Scientist: The target is a GAF domain-containing protein: MNKAETYEMLLKQIESLIEGEHNEISVLANVSSAIHHAFDNFFWTGFYLETNQGELSLAPFQGTPACYRIPSGRGVCGTAFAENRTLVVPDVEKFDGHIACSSLSRSEIVVPIISPKGTPIGVLDIDSRDLNTFDETDAHYLERIMDIVSHNLYSSR

The starting minibinder is: MSREEELRRIERRMRRLRQFLRELQEAQAQMPASEKRGRRIIEAMKIQVQTQLKHLASEYERLRQ

Predicted starting complex, target first:
């Protein structure tokens, strides 16, 4: 089963999993778990949410313990959030200003979460122990998943 | 939401999940046994769907009483 086929099934799983539930902690916990377990090579999968202007705070995740806070504009997560765009990082050691929450991470994808009204909410962050794990297929599908999550949780923002 | 409306909502959710479960079963049946990774991923998804169906069936029965 190729990556795109896995993501198509994951989209259906997530839609059914979060239907009727709107509690932020619960939804993000289950979404991070569903994404994480759909791929063997996702070492860390989780959320950072803006809790103070210019600051992202650790939210539900799967994987090893991580940083509690990341400033906007700093590291992969902070840059993706500040610039409001998905970052596909083939080698984290070559990313200027990388914040190493885990020394095991080699590649990373960070997808911003934007409310339906355009409010920046936070990011989804996924790390792999392997180089070049993520490509535009991951970006495409993860952006679609974040759109589903955003409409479920953040339509009023 | 009335009790009757909630029961209908649960029924619709269960129908969608049963359809998804069939799709997962068909996808797995088309996979060679040598594709261990793909089969494991589908199996995990099937288990999650079956768990959701069990929880919804329990909720349905409780609301019916």
């Amino acid at each position: 089963m190729n990556k795109a086929e896995t993501y198509e099934m994951l989209l259906k799983q997530i839609e059914s999993l979060i239907e009727g539930e709107h509690n932020e902690i619960s939804v993000l916990a289950n979404v991070s778990s569903a994404i994480h377990h759909a791929f063997d090579n996702f070492f860390w999968t989780g959320f950072y949410l803006e809790t103070n202007q210019g600051e992202l705070s650790l939210a539900p995740f799967q994987g090893t313990p991580a940083c509690y806070r990341i400033p906007s504009g700093r590291g992969v997560c902070g840059t993706a959030f500040a610039e409001n765009r998905t970052l596909v990082v083939p080698d984290v050691e070559k990313f200027d200003g990388h914040i190493a929450c885990s020394s095991l991470s080699r590649s990373e994808i960070v997808v911003p979460i934007i409310s339906p009204k355009g409010t920046p909410i936070g990011v989804l962050d996924i790390d792999s122990r392997d180089l070049n794990t993520f490509d535009e297929t991951d970006a495409h599908y993860l952006e679609r998943i974040m759109d589903i999550v955003s409409h479920n949780l953040y339509s009023s923002r | 939401m009335s009790r009757e409306e909630e029961l209908r909502r649960i029924e619709r959710r269960m129908r969608r999940l049963r359809q998804f479960l069939r799709e997962l079963q068909e996808a797995q049946a088309q996979m060679p046994a040598s594709e261990k990774r793909g089969r494991r991923i589908i199996e995990a998804m099937k288990i999650q769907v079956q768990t959701q169906l069990k929880h919804l069936a329990s909720e349905y029965e409780r609301l019916r009483q």

Colleague: All structures and binding changes here are computed predictions, not measurements.

Scientist: What does p.Glu23Tyr + p.Arg37Lys + p.Ile41Ala do to the binder?

Colleague: Glu23, on the first helix, forms a salt bridge with target Lys12. On the second, Arg37 rests against target Asp40 and Ile41 against target Ala38. The variant is predicted to bind worse, with no reliable placement. Losing a charge pair and a bulky nonpolar side chain could both matter.

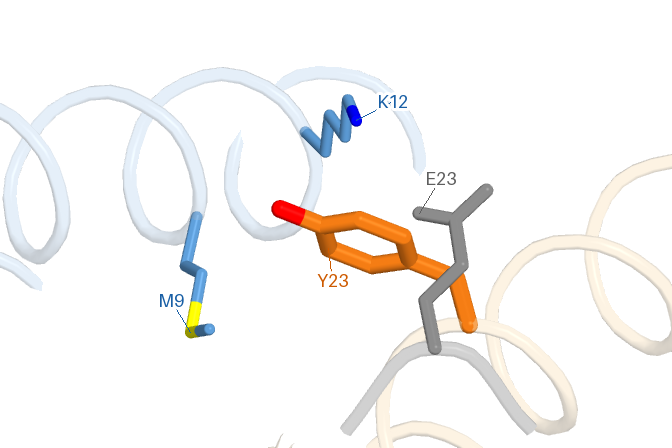
Binder p.Glu23Tyr near target Met9 and Lys12, with the old side chain gray, the new orange and target residues blue. Dashes in these pictures mark polar contacts in a single prediction; only those that persist from model to model count as bonds in the text.

Scientist: And p.Arg16Tyr + p.Phe20Glu + p.Glu23Trp, all on the first helix?

Colleague: Arg16 pairs with target Glu19, Phe20 lies against target Lys12 and Gln13, and Glu23 pairs with that lysine. Predicted binding is worse, and the pose is uncertain. Giving up both salt bridges and the ring at 20 together may cost too much.

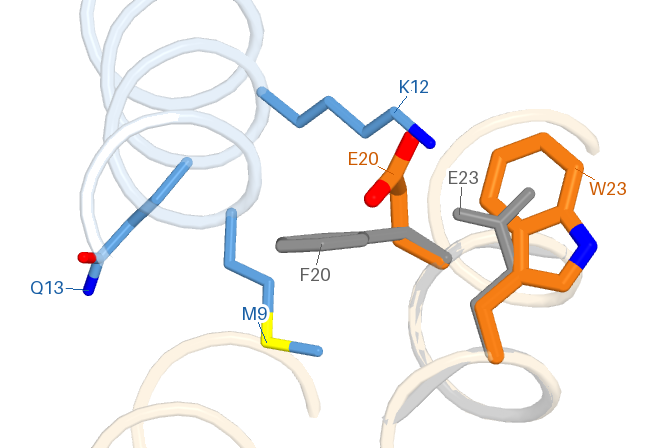
Binder p.Phe20Glu + p.Glu23Trp, overlaid on the earlier pose, near target Met9, Lys12 and Gln13.

Scientist: What about p.Arg37Tyr + p.Gln52Arg?

Colleague: Arg37 touches target Asp40, and Gln52 hydrogen-bonds to the backbone of target Ser16. This pair is expected to bind worse. Without a dependable pose, the cause is unclear.

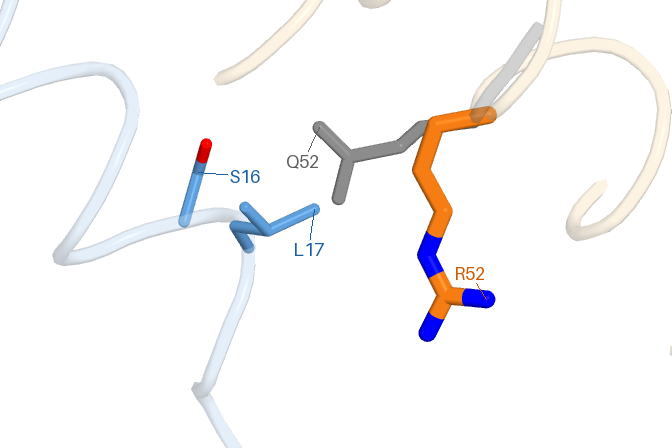
Binder p.Gln52Arg, overlaid on the earlier pose, near target Ser16 and Leu17.

Scientist: How does p.Phe20Trp + p.Ala27Lys fare?

Colleague: Phe20 covers target Lys12 and Gln13, while Ala27, further along the helix, grazes target Met9. The design is predicted to bind far better and becomes the running best. Trp20 keeps those contacts, reaches Met9 and hydrogen-bonds to Gln13. Lys27 also leans on Met9, and the backbone of binder Met45 gains a hydrogen bond to Gln13, though binder Arg13 loses its salt bridge to target Glu19. Tryptophan's broader ring and NH donor plausibly suit this partly polar patch, but lysine may contribute too.

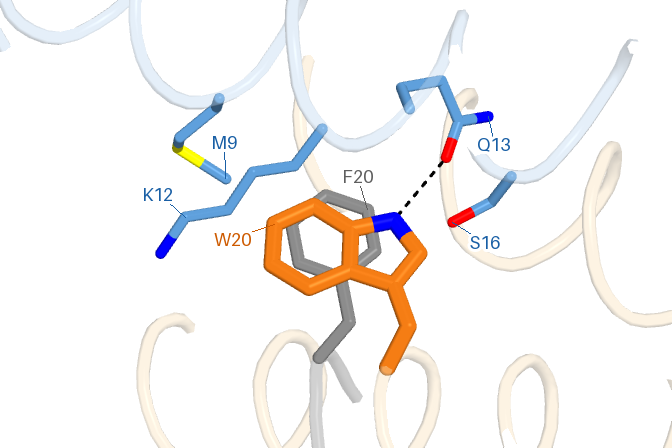
Binder p.Phe20Trp near target Met9, Lys12, Gln13 and Ser16.

Scientist: With those carried forward, what of p.Arg9Asp + p.Glu35Asp?

Colleague: Arg9, on the first helix, brushes target Gly20. Glu35, in the connecting loop, hydrogen-bonds to the backbone of target Met1. Predicted binding is better, so both replacements join the running best. Asp9 makes no lasting contact, and Asp35 keeps the bond. Binder Arg13 now touches Gly20, and binder Met31 touches Met1. The shorter acid may draw the loop closer.

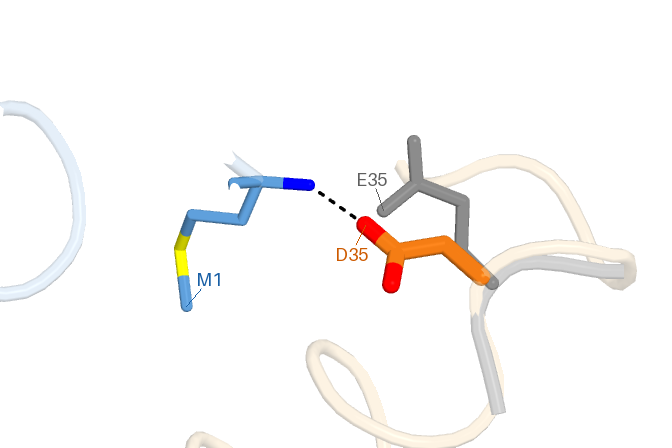
Binder p.Glu35Asp near target Met1.

Scientist: What happens with p.Arg13Asn + p.Ile42Ala + p.Gln48Glu?

Colleague: Arg13 lies along target Glu19 and Gly20, hydrogen-bonding to the Glu19 backbone. On the second helix, Ile42 contacts target Met9 and Gln48 hydrogen-bonds to target Gln13. Modelled binding is far worse, with no trustworthy pose. Asparagine and alanine may lack the reach, and glutamate loses the amide's donor.

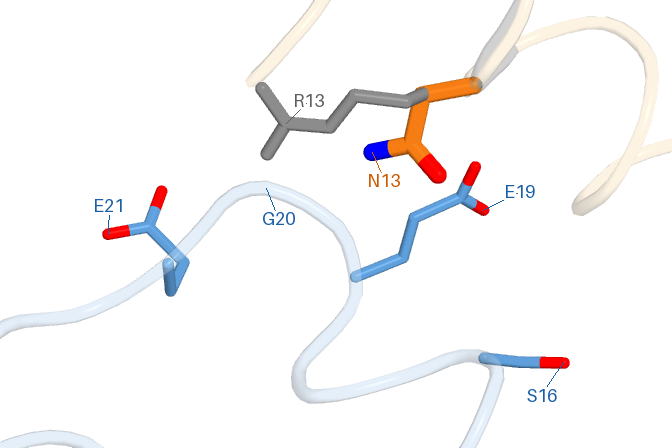
Binder p.Arg13Asn, overlaid on the earlier pose, near target Ser16, Glu19, Gly20 and Glu21.

Scientist: And p.Arg13Tyr + p.Glu23Leu?

Colleague: Arg13 holds the target's Glu19 loop, while Glu23 now only skims target Lys12. This is predicted to bind far worse. Tyr13 touches target Leu17 and Gly20 and bonds to the Leu17 backbone instead, while Leu23 finds no steady partner. Both replacements remove a charge complementary to the nearby target surface, which may explain the loss.

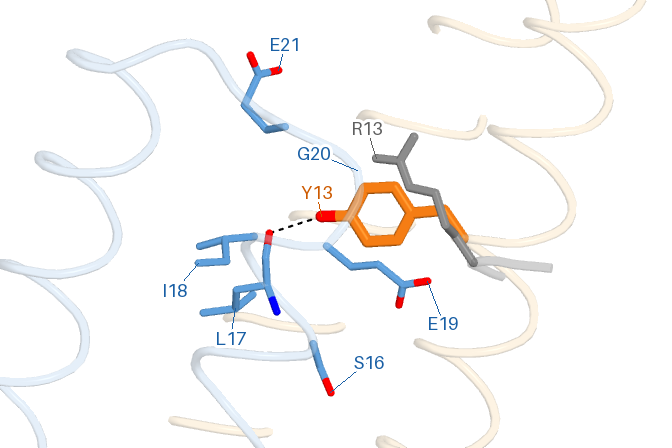
Binder p.Arg13Tyr near target residues Ser16 through Glu21.

Scientist: What does p.Asp35Trp + p.Met45Lys give?

Colleague: Asp35 bonds to the target's Met1 backbone. Met45, midway along the second helix, nestles against target Met9, Leu10 and Gln13. The prediction is far worse binding and no settled pose. Lysine would bring charge into a largely greasy site, and tryptophan cannot accept a hydrogen bond as aspartate does.

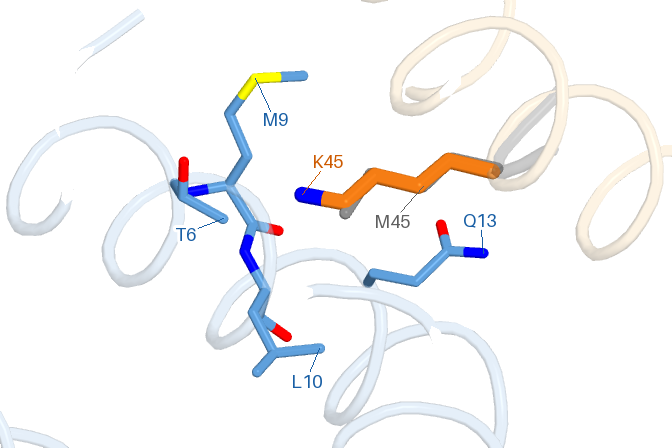
Binder p.Met45Lys, overlaid on the earlier pose, near target Thr6, Met9, Leu10 and Gln13.

Scientist: How about p.Ile42Phe + p.Val49Pro?

Colleague: Ile42 sits against target Met9, and Val49, on the same helix, is just within reach of target Gln13. Far worse binding is expected, and the placement is unreliable. Proline lacks the backbone NH a helix needs and probably distorts it, so phenylalanine cannot be judged separately.

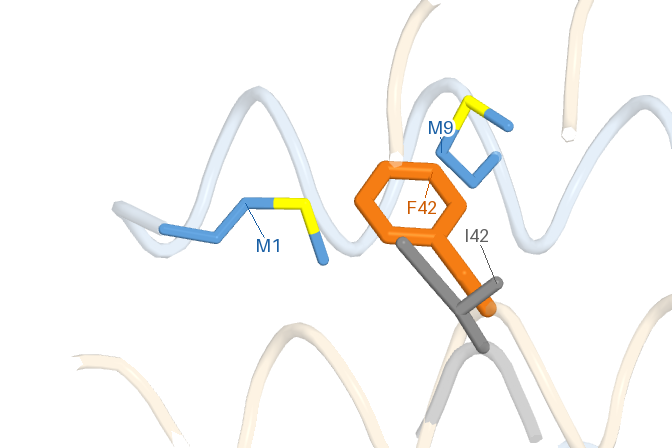
Binder p.Ile42Phe near target Met1 and Met9.

Scientist: What if p.Trp20Phe + p.Asp35Glu restores two starting residues?

Colleague: Trp20 contacts target Lys12 and Gln13, hydrogen-bonding to the latter, and Asp35 bonds to target Met1. The variant is predicted to bind far worse. Glu35 keeps its bond and Phe20 still packs there, also touching target Met9. But Gln13 loses its hydrogen bonds to binder positions 20 and 45. That network seems to outweigh new contacts elsewhere, including a salt bridge from binder Lys27 to target Glu5, although position 35 may share the blame.

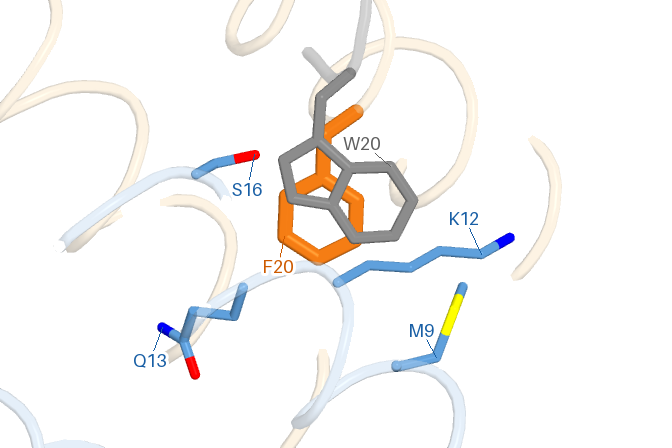
Binder p.Trp20Phe near target Met9, Lys12, Gln13 and Ser16.

Scientist: And p.Arg13Lys + p.Met45Leu?

Colleague: Arg13 grips target Glu19 and Gly20, and Met45 spans target Met9, Leu10 and Gln13. Though chemically conservative, the pair is predicted to bind far worse. Lys13 loses the hydrogen bond and scarcely meets the loop, Leu45 misses Leu10, and binder Trp20 stops packing against Gln13. Length and shape appear to matter beyond charge or greasiness.

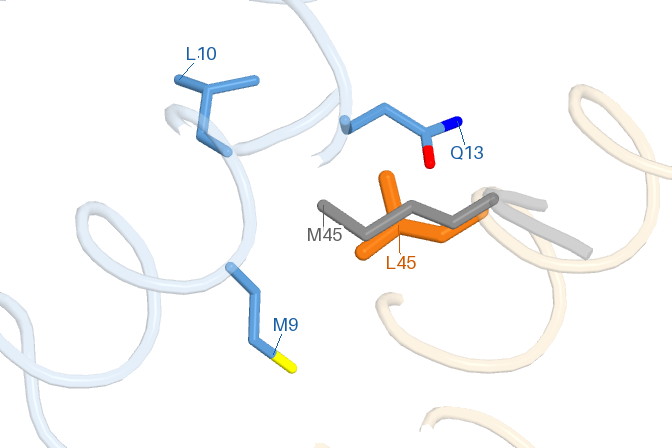
Binder p.Met45Leu near target Met9, Leu10 and Gln13.

Scientist: What comes of p.Arg13Tyr + p.Arg37Phe + p.Ile42Leu?

Colleague: Arg13 bonds to target Glu19, and Ile42 contacts target Met9. Arg37 now lightly touches target Met1, Thr6, Ala38 and Asp40. Computed binding is far worse, without a credible pose. Tyr13 again accompanies a loss, suggesting that arginine matters there, though it never changes alone.

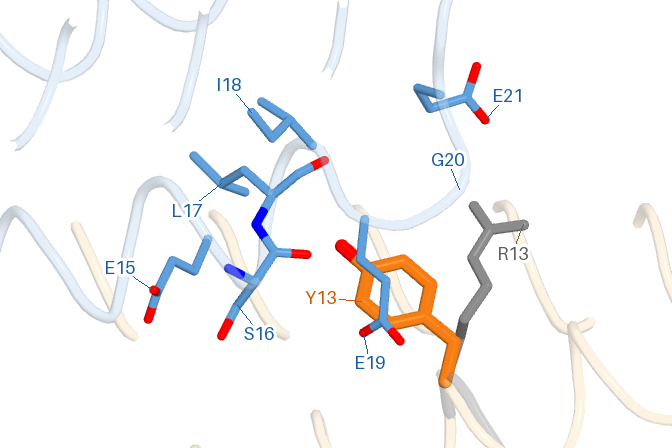
Binder p.Arg13Tyr, overlaid on the earlier pose, near target residues Glu15 through Glu21.

Scientist: And p.Arg16Gln + p.Met45Asn?

Colleague: Arg16 forms a salt bridge with target Glu19, and Met45 fills the site by target Met9 and Leu10. This trial is predicted to bind far worse, and its pose is doubtful. Short, polar asparagine probably covers that site poorly, and glutamine gives up the charge pair.

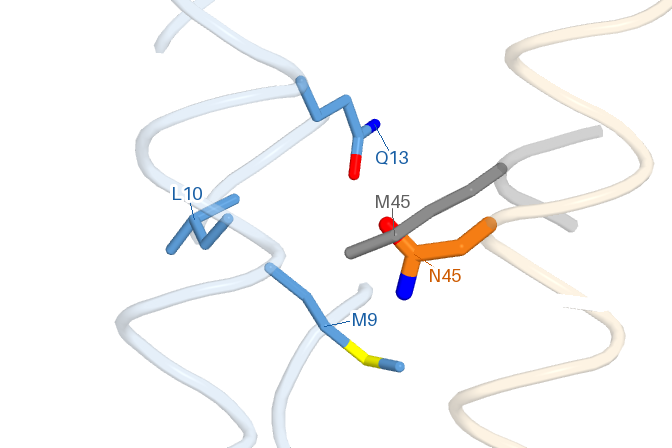
Binder p.Met45Asn near target Met9, Leu10 and Gln13.

Scientist: What about p.Leu17Ile + p.Leu24Gln + p.Arg37Val?

Colleague: On the first helix, Leu17 rests on target Ser16 and Leu24 grazes target Met9 and Gln13. Arg37 makes its light contacts around target Asp40. Predicted binding is far worse, with no clear placement. Those modest contacts hardly explain it, but the leucines might also support the binder's own fold.

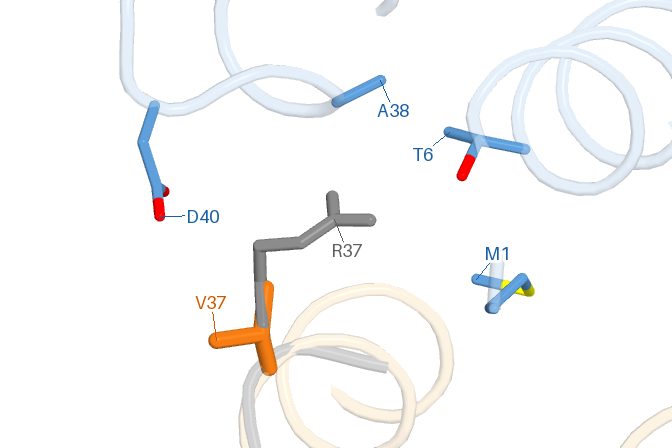
Binder p.Arg37Val, overlaid on the earlier pose, near target Met1, Thr6, Ala38 and Asp40.

Scientist: How does p.Arg16His + p.Lys36Glu + p.Gln52Tyr do?

Colleague: Arg16 pairs with target Glu19. On the second helix, Lys36 has no regular target contact and Gln52 only brushes target Leu17. The design is predicted to bind better, and it becomes the running best. His16 stays against Glu19 with a hydrogen bond, so that salt bridge appears dispensable. Glu36 remains unengaged, while Tyr52 lies against Leu17. Covering that leucine with a ring may help, but no replacement is isolated.

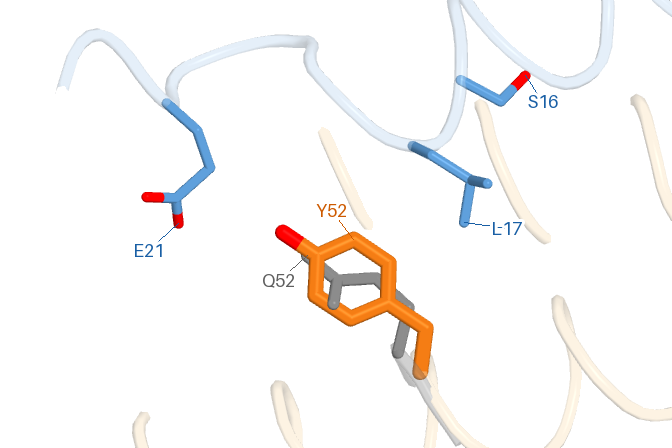
Binder p.Gln52Tyr near target Ser16, Leu17 and Glu21.

Scientist: From there, what does p.Arg37Ala + p.Met45Asn do?

Colleague: Arg37 now forms a salt bridge with target Asp40, and Met45 still contacts target Met9, Leu10 and Gln13. Worse binding is predicted. Ala37 loses the bridge, and Asn45 keeps only Gln13, including the backbone hydrogen bond. Binder Leu24 gains contact with Met9, apparently too little to compensate.

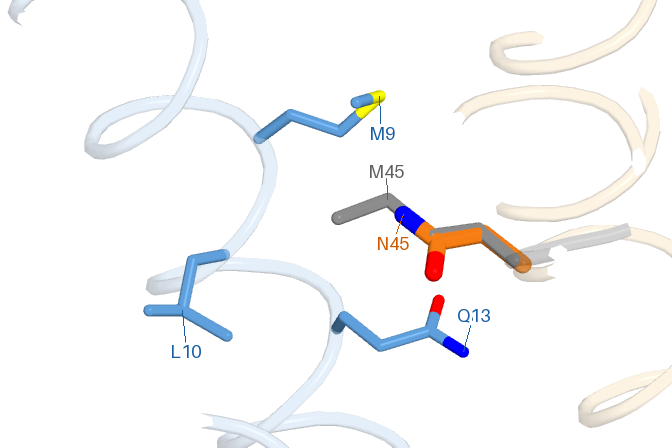
Binder p.Met45Asn near target Met9, Leu10 and Gln13.

Scientist: Which design is best overall?

Colleague: The one carrying p.Arg9Asp + p.Arg16His + p.Phe20Trp + p.Ala27Lys + p.Glu35Asp + p.Lys36Glu + p.Gln52Tyr. It is predicted to bind far better than the start, with a confidently modelled interface.

Its sequence is: MSREEELRDIERRMRHLRQWLRELQEKQAQMPASDERGRRIIEAMKIQVQTYLKHLASEYERLRQ

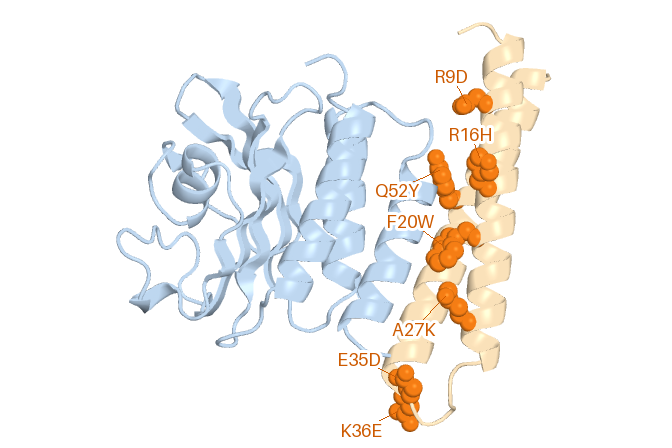
The whole final complex, with the target pale blue, the binder pale orange and side chains differing from the start as orange spheres.

Scientist: So what does this target want from a binder?

Colleague: The predictions favor covering the target helix from Met9 to Leu17, though replacements always come in groups, so individual roles are inferred. At the center, binder Trp20 supplies a broad ring and a donor for target Gln13, which also bonds to binder Gln48 and the Met45 backbone. Flexible, nonpolar Met45 reaches target Met9 and Leu10, with binder Ile42 and Lys27 also on Met9. Binder Leu17 and Tyr52 cover target Ser16 and Leu17, respectively.

At the edges, they favor binder Arg13 against the target's acidic Glu19–Glu21 loop, a hydrogen-bond donor at 16, and a short acid at 35 for the target's Met1 backbone. Binder Glu23 and Arg37 complement target Lys12 and Asp40. They argue against replacing binder Arg13, shrinking the ring at 20, putting shorter or polar residues at 45, or placing proline within the second helix.